The target was YbeD from Piscirickettsia.

Target sequence: MKTDNFKELLEENYTWPAEYPFKFIVPKDQIDLVLALFPEQMVKQTPSKKGNYISISCKKWVQSSEAVLALYEQAAQIQGLISL

Starting nanobody, numbered sequentially along the chain: QLQLQESGPGLVKPSETLSLTCTVSGGSINLRKYFWGWIRQPPGKGLEWIGHILLDEFTEYNPSLENRVTISVDTSKNQFSLKLSSVTAADTAVYYCARLRPVRPLGGKIKIDYRGQGTLVTVSS

Co-folded model of the target and the binder:
């Protein structure tokens, strides 16, 4: 149900292709792995108050809901990453 | 079974600081997976999000309140707290602590996962 709801919400809120606002939080020592998901793109990075994490924001042009889901699946392999 | 319980004074004088604690039982505060935060409902009005904390390192507050609000967590006591300074009668409300989760397809919007029973705080002389 949650997976179906996620894709349904994507289809309800976007007409593809579209800019999708990816937002992640990652331990600072994992930042390069996240940046590799967004090659040659403008990525906003904001360190946490204590400096242990970095908040990542990137508006990426994507072709479909499947492309959004695939990027989340790749990101989920990064240890300590939180998807927002 | 995870339970959230608000505690703190039910009466606060104008200009003082409202201070509430949420005690979590039946589970641990997992700062890596969930947001922990506060919402309130003024008399006769809808729910108003106050703010939340993630990882004990990222806080986000309602812009209308951000200059007056502090949310903190004490994982050793399995508690998190709200401080709202310089209160007025407009801050009279039922206050709820909550566990929240993101709804990713909606640009990081937040949904209530669990909520406490709520505690009425009245701001009055």
């Amino acid at each position: 149900m949650k997976t179906d709801n996620f894709k349904e919400l994507l289809e309800e809120n976007y007409t593809w292709p579209a800019e999708y606002p990816f937002k992640f939080i990652v331990p600072k020592d994992q930042i390069d792995l996240v940046l590799a998901l967004f090659p040659e793109q403008m990525v906003k990075q904001t360190p946490s108050k204590k400096g242990n994490y970095i908040s990542i924001s990137c508006k990426k042009w994507v072709q479909s809901s499947e492309a959004v889901l695939a990027l989340y699946e790749q990101a989920a392999q990064i240890q300590g990453l939180i998807s927002l | 079974q995870l339970q959230l319980q608000e505690s703190g004074p039910g009466l606060v004088k104008p200009s003082e600081t409202l201070s509430l604690t949420c005690t979590v039982s039946g589970g641990s505060i997992n700062l890596r997976k969930y947001f922990w935060g506060w919402i309130r409902q003024p008399p006769g009005k809808g729910l108003e999000w106050i703010g939340h904390i993630l990882l004990d390192e990222f806080t986000e507050y309602n812009p209308s309140l951000e200059n007056r609000v502090t949310i903190s967590v004490d994982t050793s006591k399995n508690q998190f707290s709200l401080k709202l300074s310089s209160v007025t009668a407009a801050d009279t409300a039922v206050y709820y602590c909550a566990r929240l989760r993101p709804v990713r397809p909606l640009g990081g919007k937040i949904k209530i996962d669990y909520r406490g029973q709520g505690t009425l705080v009245t701001v009055s002389s």

All structures and binding outcomes described here were computed rather than measured.

## Variant 1

The nanobody received Leu55Ile and Phe58Tyr in CDR2, and Arg101Trp and Arg104Leu in CDR3. Leu55 had touched target Tyr53 and Ile82, and Phe58 target Ile25, Ser48, Tyr53 and Ser55. Arg101 lay near target Lys2, and Arg104 against target Phe6, Tyr72, Ser83 and Leu84.

Predicted binding improved, and all four mutations were kept. Ile55 added target Ile25, Tyr58 hydrogen-bonded to target Ser55, and Leu104 still met target Phe6. Trp101 made no lasting contact but removed a likely charge repulsion. Any of these could have helped.

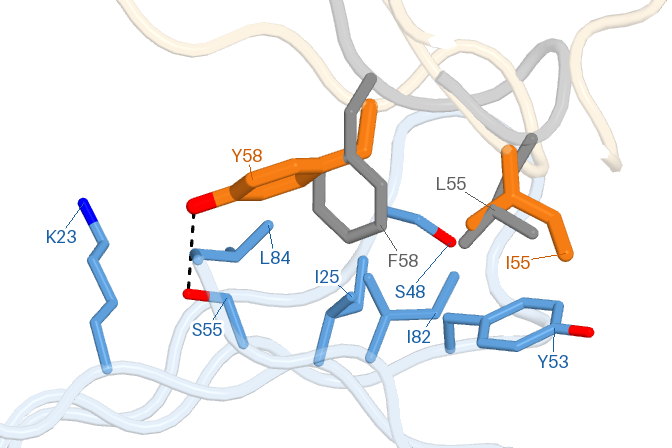
Phe58Tyr and Leu55Ile, with old side chains gray, new ones orange, and target residues including Ile25 and Ser55 blue. Only one of the repeated predictions is pictured each time, with dashes for its possible hydrogen bonds; the text counts only contacts that most of the models share.

## Variant 2

Phe35Arg, in CDR1, replaced a ring resting on target Ile82 and Leu84, and Tyr58Phe removed the hydroxyl bonded to target Ser55. Leu104Ile and Leu106Arg altered residues touching target Phe6.

Predicted binding was much weaker. Phe58 lost the hydrogen bond, Ile104 only grazed target Leu84, and Arg106 approached target Lys23. Poorer packing and neighboring positive charges probably contributed.

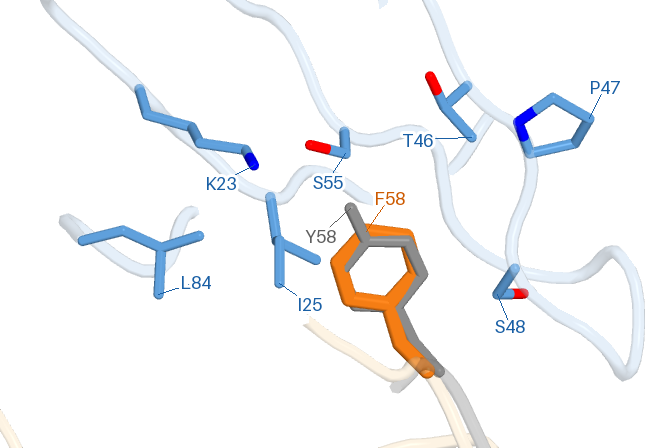
Tyr58Phe beside target Ile25, Ser48 and Ser55.

## Variant 3

Phe35His changed the same CDR1 ring, alongside Pro105Gly and Lys111Tyr in CDR3. Pro105 had touched target Tyr72, while Lys111 had no regular partner.

Predicted binding was reduced. Gly105 gained a backbone hydrogen bond to target Tyr14, but His35 merely brushed target Leu84. The more polar ring may have suited that hydrophobic patch less well.

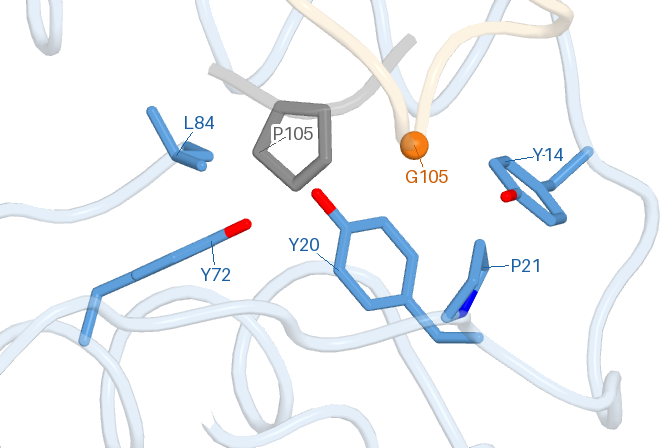
Pro105Gly near target Tyr14, Tyr20 and Tyr72.

## Variant 4

Ile55Val shortened a side chain touching target Ile25, Tyr53 and Ile82. Glu57Lys reversed a charge paired with target Lys49 and Lys50, and Leu106Lys replaced a contact with target Phe6 and Leu9.

The combination was predicted to be severely damaging. No reliable complex emerged, though repulsion from the target's lysines is a plausible cause.

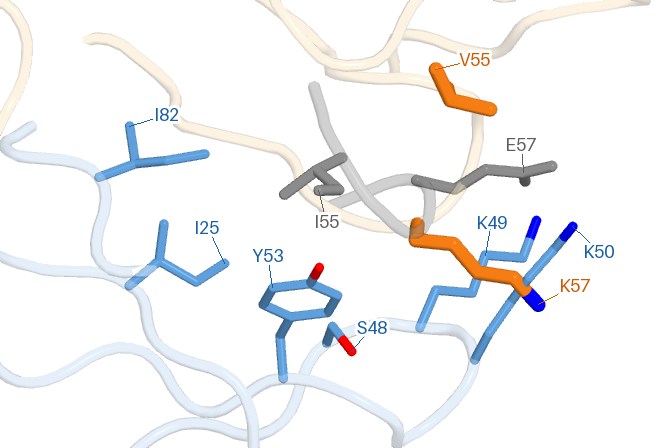
Glu57Lys and Ile55Val laid onto the earlier pose, near target Ile25, Lys49 and Lys50.

## Variant 5

Ile55Phe enlarged the side chain against target Ile25, accompanied by Asp56Asn and Val103Pro. Asp56 had hydrogen-bonded to Ser48, Gly51 and Asn52 in a target loop, whereas Val103 had no persistent contact.

These mutations were predicted to diminish binding greatly, and the nanobody's placement became uncertain. Phenylalanine may have crowded its site, and neutral asparagine generally accepts hydrogen bonds less strongly than aspartate.

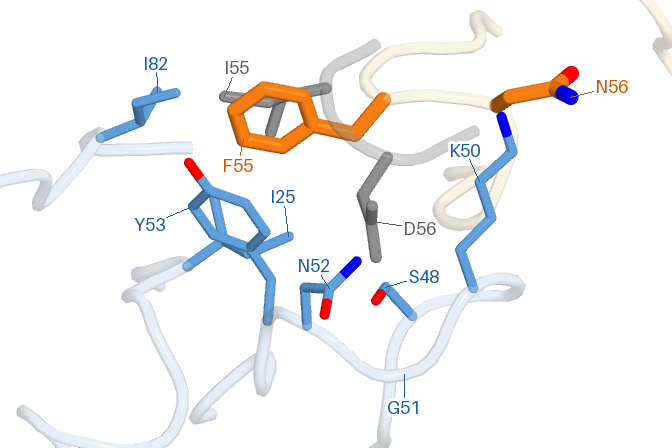
Asp56Asn and Ile55Phe laid onto the earlier pose, near target Ser48, Asn52 and Tyr53.

## Variant 6

Leu54Asp, Leu104Gln and Leu106Ile replaced three leucines. The first had skimmed target Ile25 and Leu84, and the others met target Phe6.

Predicted binding was far weaker, with no dependable model of the contacts. Polar groups at 54 and 104 may have been poor partners for these nonpolar surfaces.

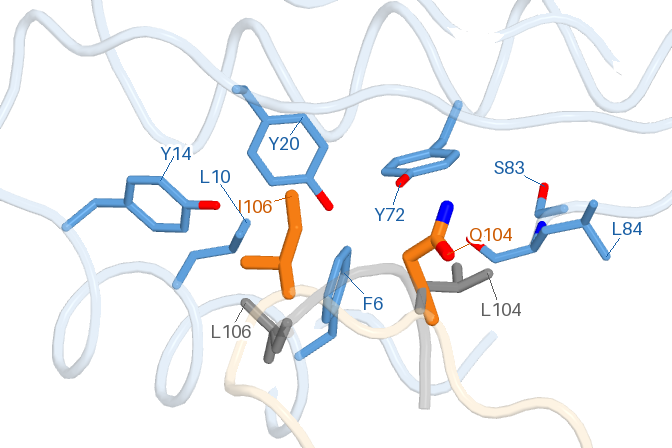
Leu104Gln and Leu106Ile near target Phe6, Tyr72 and Leu84.

## Variant 7

Ile55Phe returned, now with Glu57Tyr and Glu60Trp. Glu57 had formed salt bridges with target Lys49 and Lys50, and Glu60 with target Lys23.

The set was predicted to destabilize the complex strongly. Its geometry was unresolved, but exchanging complementary charges for bulky rings offers a likely explanation.

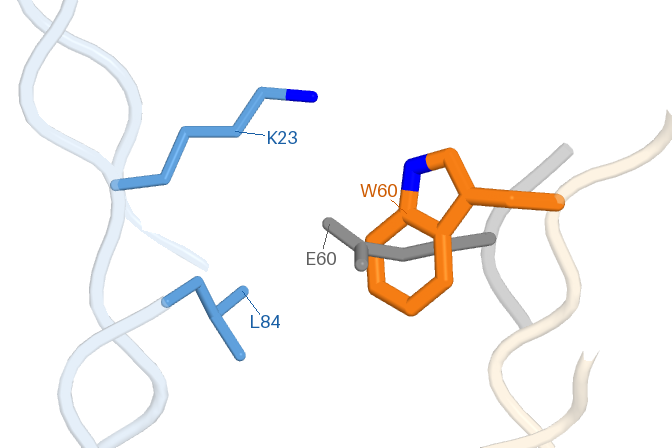
Glu60Trp beside target Lys23 and Leu84.

## Variant 8

Leu54Tyr and Gly107Pro were combined with the previously tried Pro105Gly and Lys111Tyr. Leu54 had lightly touched target Ile25 and Leu84, and Pro105 rested on target Tyr72. Neither Gly107 nor Lys111 had a steady partner.

Predicted binding was much stronger, making this the best design so far. Tyr54 met target Ile82, Pro107 lay against target Pro21, and the Gly105 backbone hydrogen-bonded to target Tyr14. Glycine frees a backbone while proline restricts it, so exchanging their places may have fitted CDR3 to the target. Variant 3 showed that Gly105 and Tyr111 did not guarantee a gain.

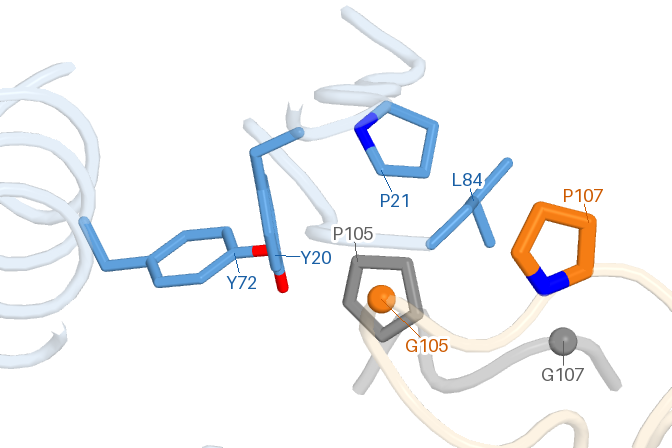
Pro105Gly and Gly107Pro near target Tyr20, Pro21 and Tyr72.

## Variant 9

Tyr54Ile, Glu57Leu and Gly105Met altered the residues engaging target Ile82, Lys50 and Tyr14, respectively.

Predicted binding was sharply reduced, and no trustworthy arrangement was found. Leucine could not preserve the salt bridge, and methionine may have disfavored a backbone shape available to glycine.

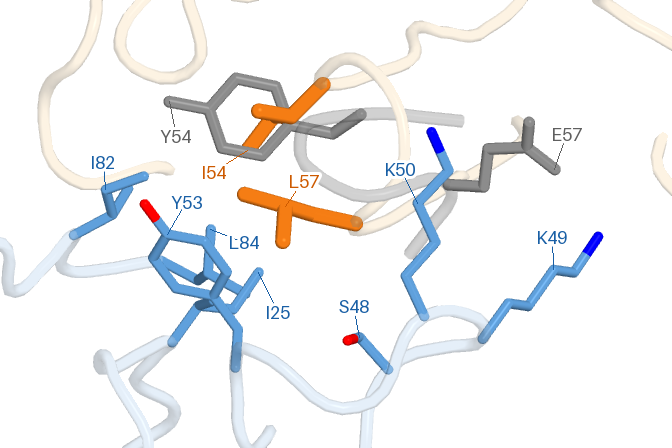
Glu57Leu and Tyr54Ile near target Lys49, Lys50 and Ile82.

## Variant 10

Tyr54Leu restored the original residue where tyrosine had touched target Ile82. Tyr34Asp and Ile112Val changed positions without lasting target contacts.

This was predicted to be advantageous and became the best design so far. Leu54 made only glancing contact, and Asp34 and Val112 no steady contact. Elsewhere, binder Phe35, Ile55 and Pro102 gained packing against target Ile82, Ile25 and Leu84, respectively, suggesting an indirect benefit.

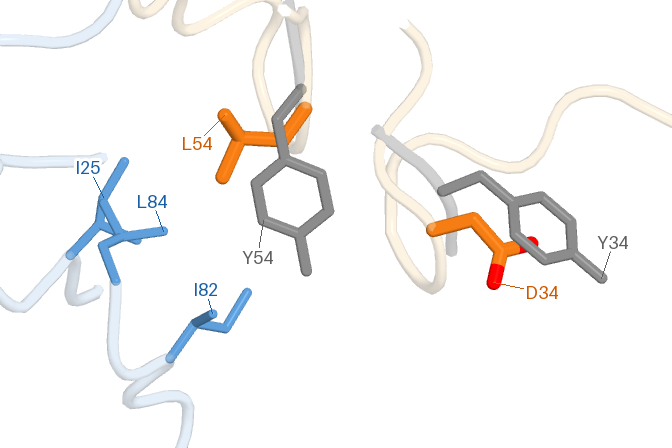
Tyr54Leu and Tyr34Asp with target Ile25, Ile82 and Leu84.

## Variant 11

The mutations were Arg32Met, Asp56Tyr, Leu104Phe and Leu106Gln. Arg32 had grazed target Tyr53, and Asp56 held the target's Ser48–Asn52 loop. Leu104 sat among target Phe6, Tyr72, Ser83 and Leu84, and Leu106 against target Leu9 and Asn13.

Predicted binding was far weaker. The contacts could not be modelled reliably, but tyrosine probably could not reproduce aspartate's compact hydrogen-bond network.

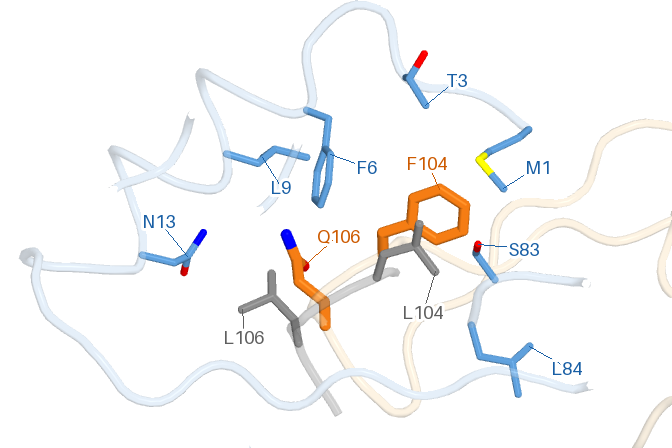
Leu104Phe and Leu106Gln near target Phe6, Leu9 and Asn13.

## Variant 12

Leu54Met, Asp56Gly, Glu57Pro and Glu60Tyr all fell in CDR2. Leu54 was peripheral, while the acids had engaged the target's Ser48–Asn52 loop and Lys23.

Together they were predicted to be highly damaging, leaving no convincing pose. Stripping negative charge from a loop facing lysines was probably costly.

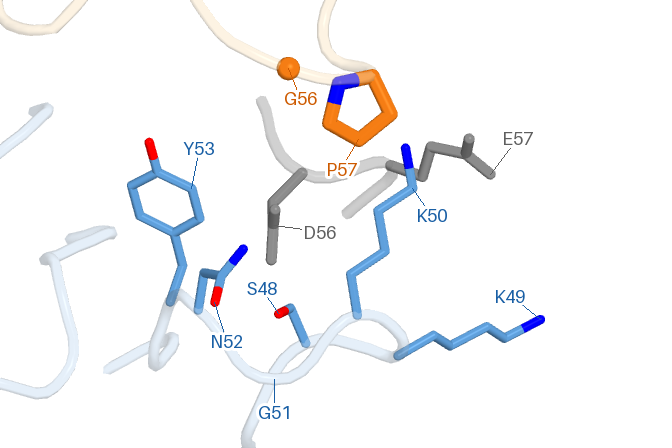
Asp56Gly and Glu57Pro beside target Ser48 through Tyr53.

## Variant 13

Phe35Met and Asp56Gln changed the partners of target Ile82 and Leu84 and of the Ser48–Asn52 loop. Gly105Tyr replaced a residue hydrogen-bonded to target Tyr14 and Tyr20, and Pro107Ile one touching target Pro21.

Predicted binding was greatly reduced. Without a credible structure, disruption of the CDR2 hydrogen bonds or the CDR3 shape remains conjecture.

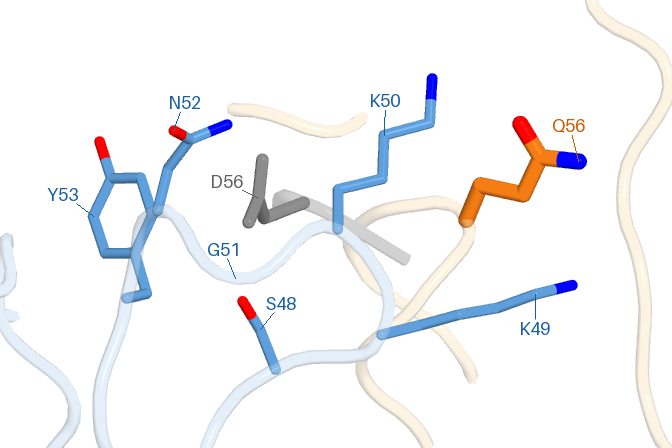
Asp56Gln laid onto the earlier pose, beside target Ser48 through Tyr53.

## Variant 14

Asp56Glu lengthened the acid at the target loop, and Glu57Ala removed the partner of target Lys49 and Lys50. Leu104Ile and Leu106Glu changed contacts with target Phe6 and Leu9, respectively.

These were predicted to destabilize the complex severely, and its arrangement was unclear. Keeping a charge at 56 was insufficient here, perhaps because reach also mattered or the other losses dominated.

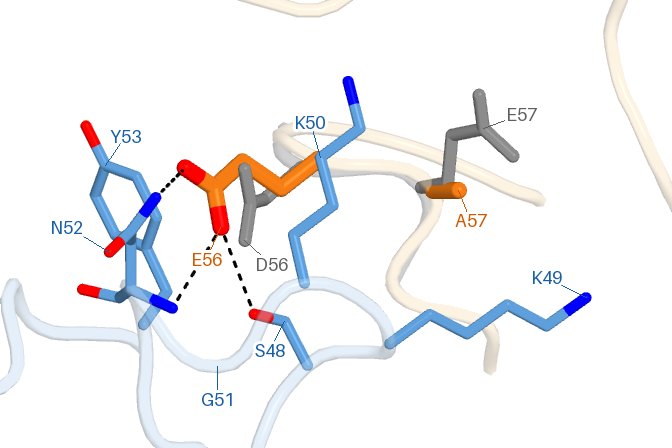
Asp56Glu and Glu57Ala near target Lys49, Lys50 and Asn52.

## Variant 15

Phe35Tyr and Leu54Tyr changed residues near target Leu84. They came with Asp56Gln at the target loop and Leu106Val at target Leu9 and Asn13.

Predicted binding was much weaker. Gln56 lost its hold on the loop, neighboring Glu57 lost its salt bridges, Tyr35 made only faint contact, and Val106 no longer reached target Leu9. Asp56 may therefore have helped position Glu57.

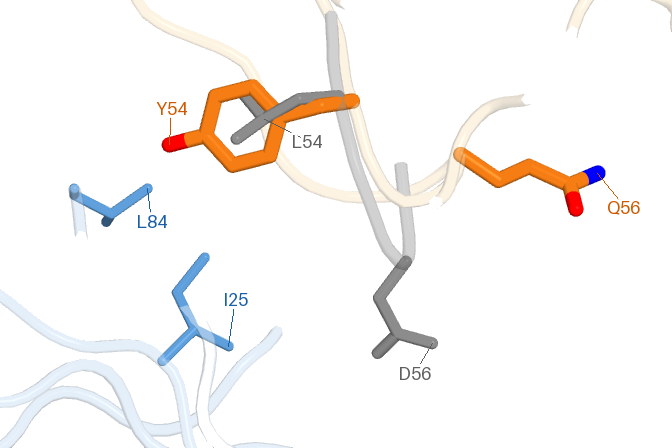
Asp56Gln and Leu54Tyr with target Ile25 and Leu84, the old binder laid onto the new pose.

## Variant 16

Glu57Ser removed the acid facing target Lys49 and Lys50, while Leu104Phe and Leu106Asp replaced the leucines against target Phe6 and Leu9.

The trio was predicted to diminish binding substantially, with no well-defined complex. Lost salt bridges, extra bulk and a charge beside a hydrophobic helix surface could each have contributed.

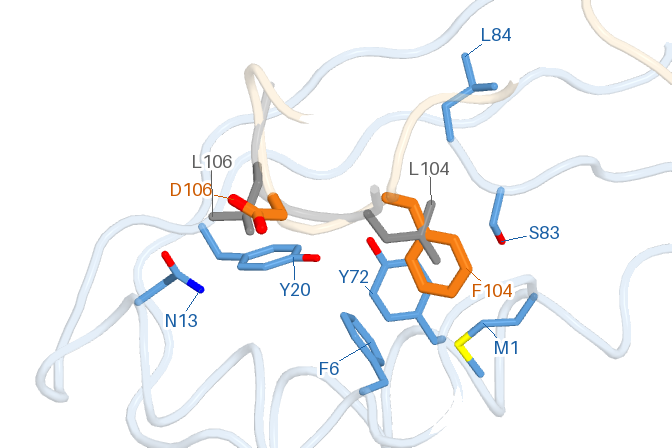
Leu104Phe and Leu106Asp near target Phe6, Asn13 and Tyr72.

## Variant 17

Lys33Ser and Asp34His changed CDR1 residues lacking steady contacts. Leu104Pro replaced the leucine among target Phe6, Tyr72, Ser83 and Leu84, and Gly105Pro the glycine bonded to target Tyr14 and Tyr20.

Predicted binding was markedly reduced. Pro104 lost target Leu84, and Pro105 lost the hydrogen bonds, only brushing target Tyr20. Proline's rigidity and missing backbone NH may explain this.

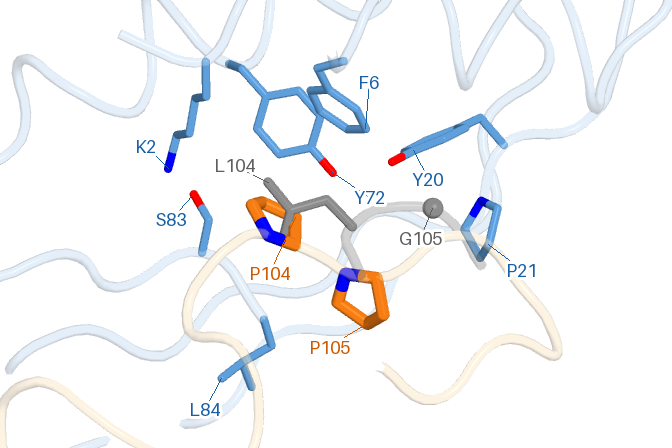
Leu104Pro and Gly105Pro near target Phe6, Tyr20 and Leu84.

## What the predictions favor

Variant 10 was the best overall, with a confidently modelled interface and far stronger predicted binding than the starting nanobody.

Final sequence: QLQLQESGPGLVKPSETLSLTCTVSGGSINLRKDFWGWIRQPPGKGLEWIGHILIDEYTEYNPSLENRVTISVDTSKNQFSLKLSSVTAADTAVYYCARLWPVLGLPGKIYVDYRGQGTLVTVSS

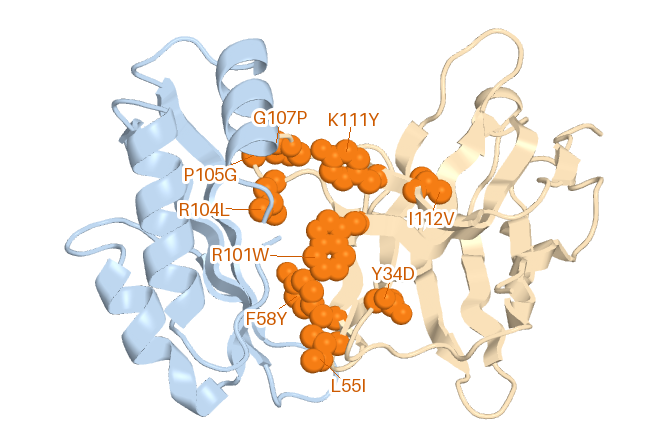
The final complex, with the target pale blue, the binder pale orange, and side chains differing from the start as orange spheres.

Because mutations always came in groups, these preferences are inferences. In CDR2, the predictions favor a short acid, Asp56, for hydrogen bonding to the target's Ser48–Asn52 loop. Binder Glu57 complements target Lys49 and Lys50, and binder Glu60 complements target Lys23.

Nearby, they favor nonpolar packing, with binder Phe35, Ile55 and Pro102 covering target Ile25, Tyr53, Ile82 and Leu84. Binder Tyr58 adds a ring against target Ile25 and a hydrogen bond to target Ser55.

In CDR3, they favor leucines at 104 and 106 against target Phe6 and Leu9, glycine at 105 for backbone bonds to target Tyr14 and Tyr20, and proline at 107 against target Pro21.

The predictions argue against replacing the CDR2 acids, placing positive charge near the target's lysines, making positions 35 or 106 more polar, or putting bulky rings at 55 or 104.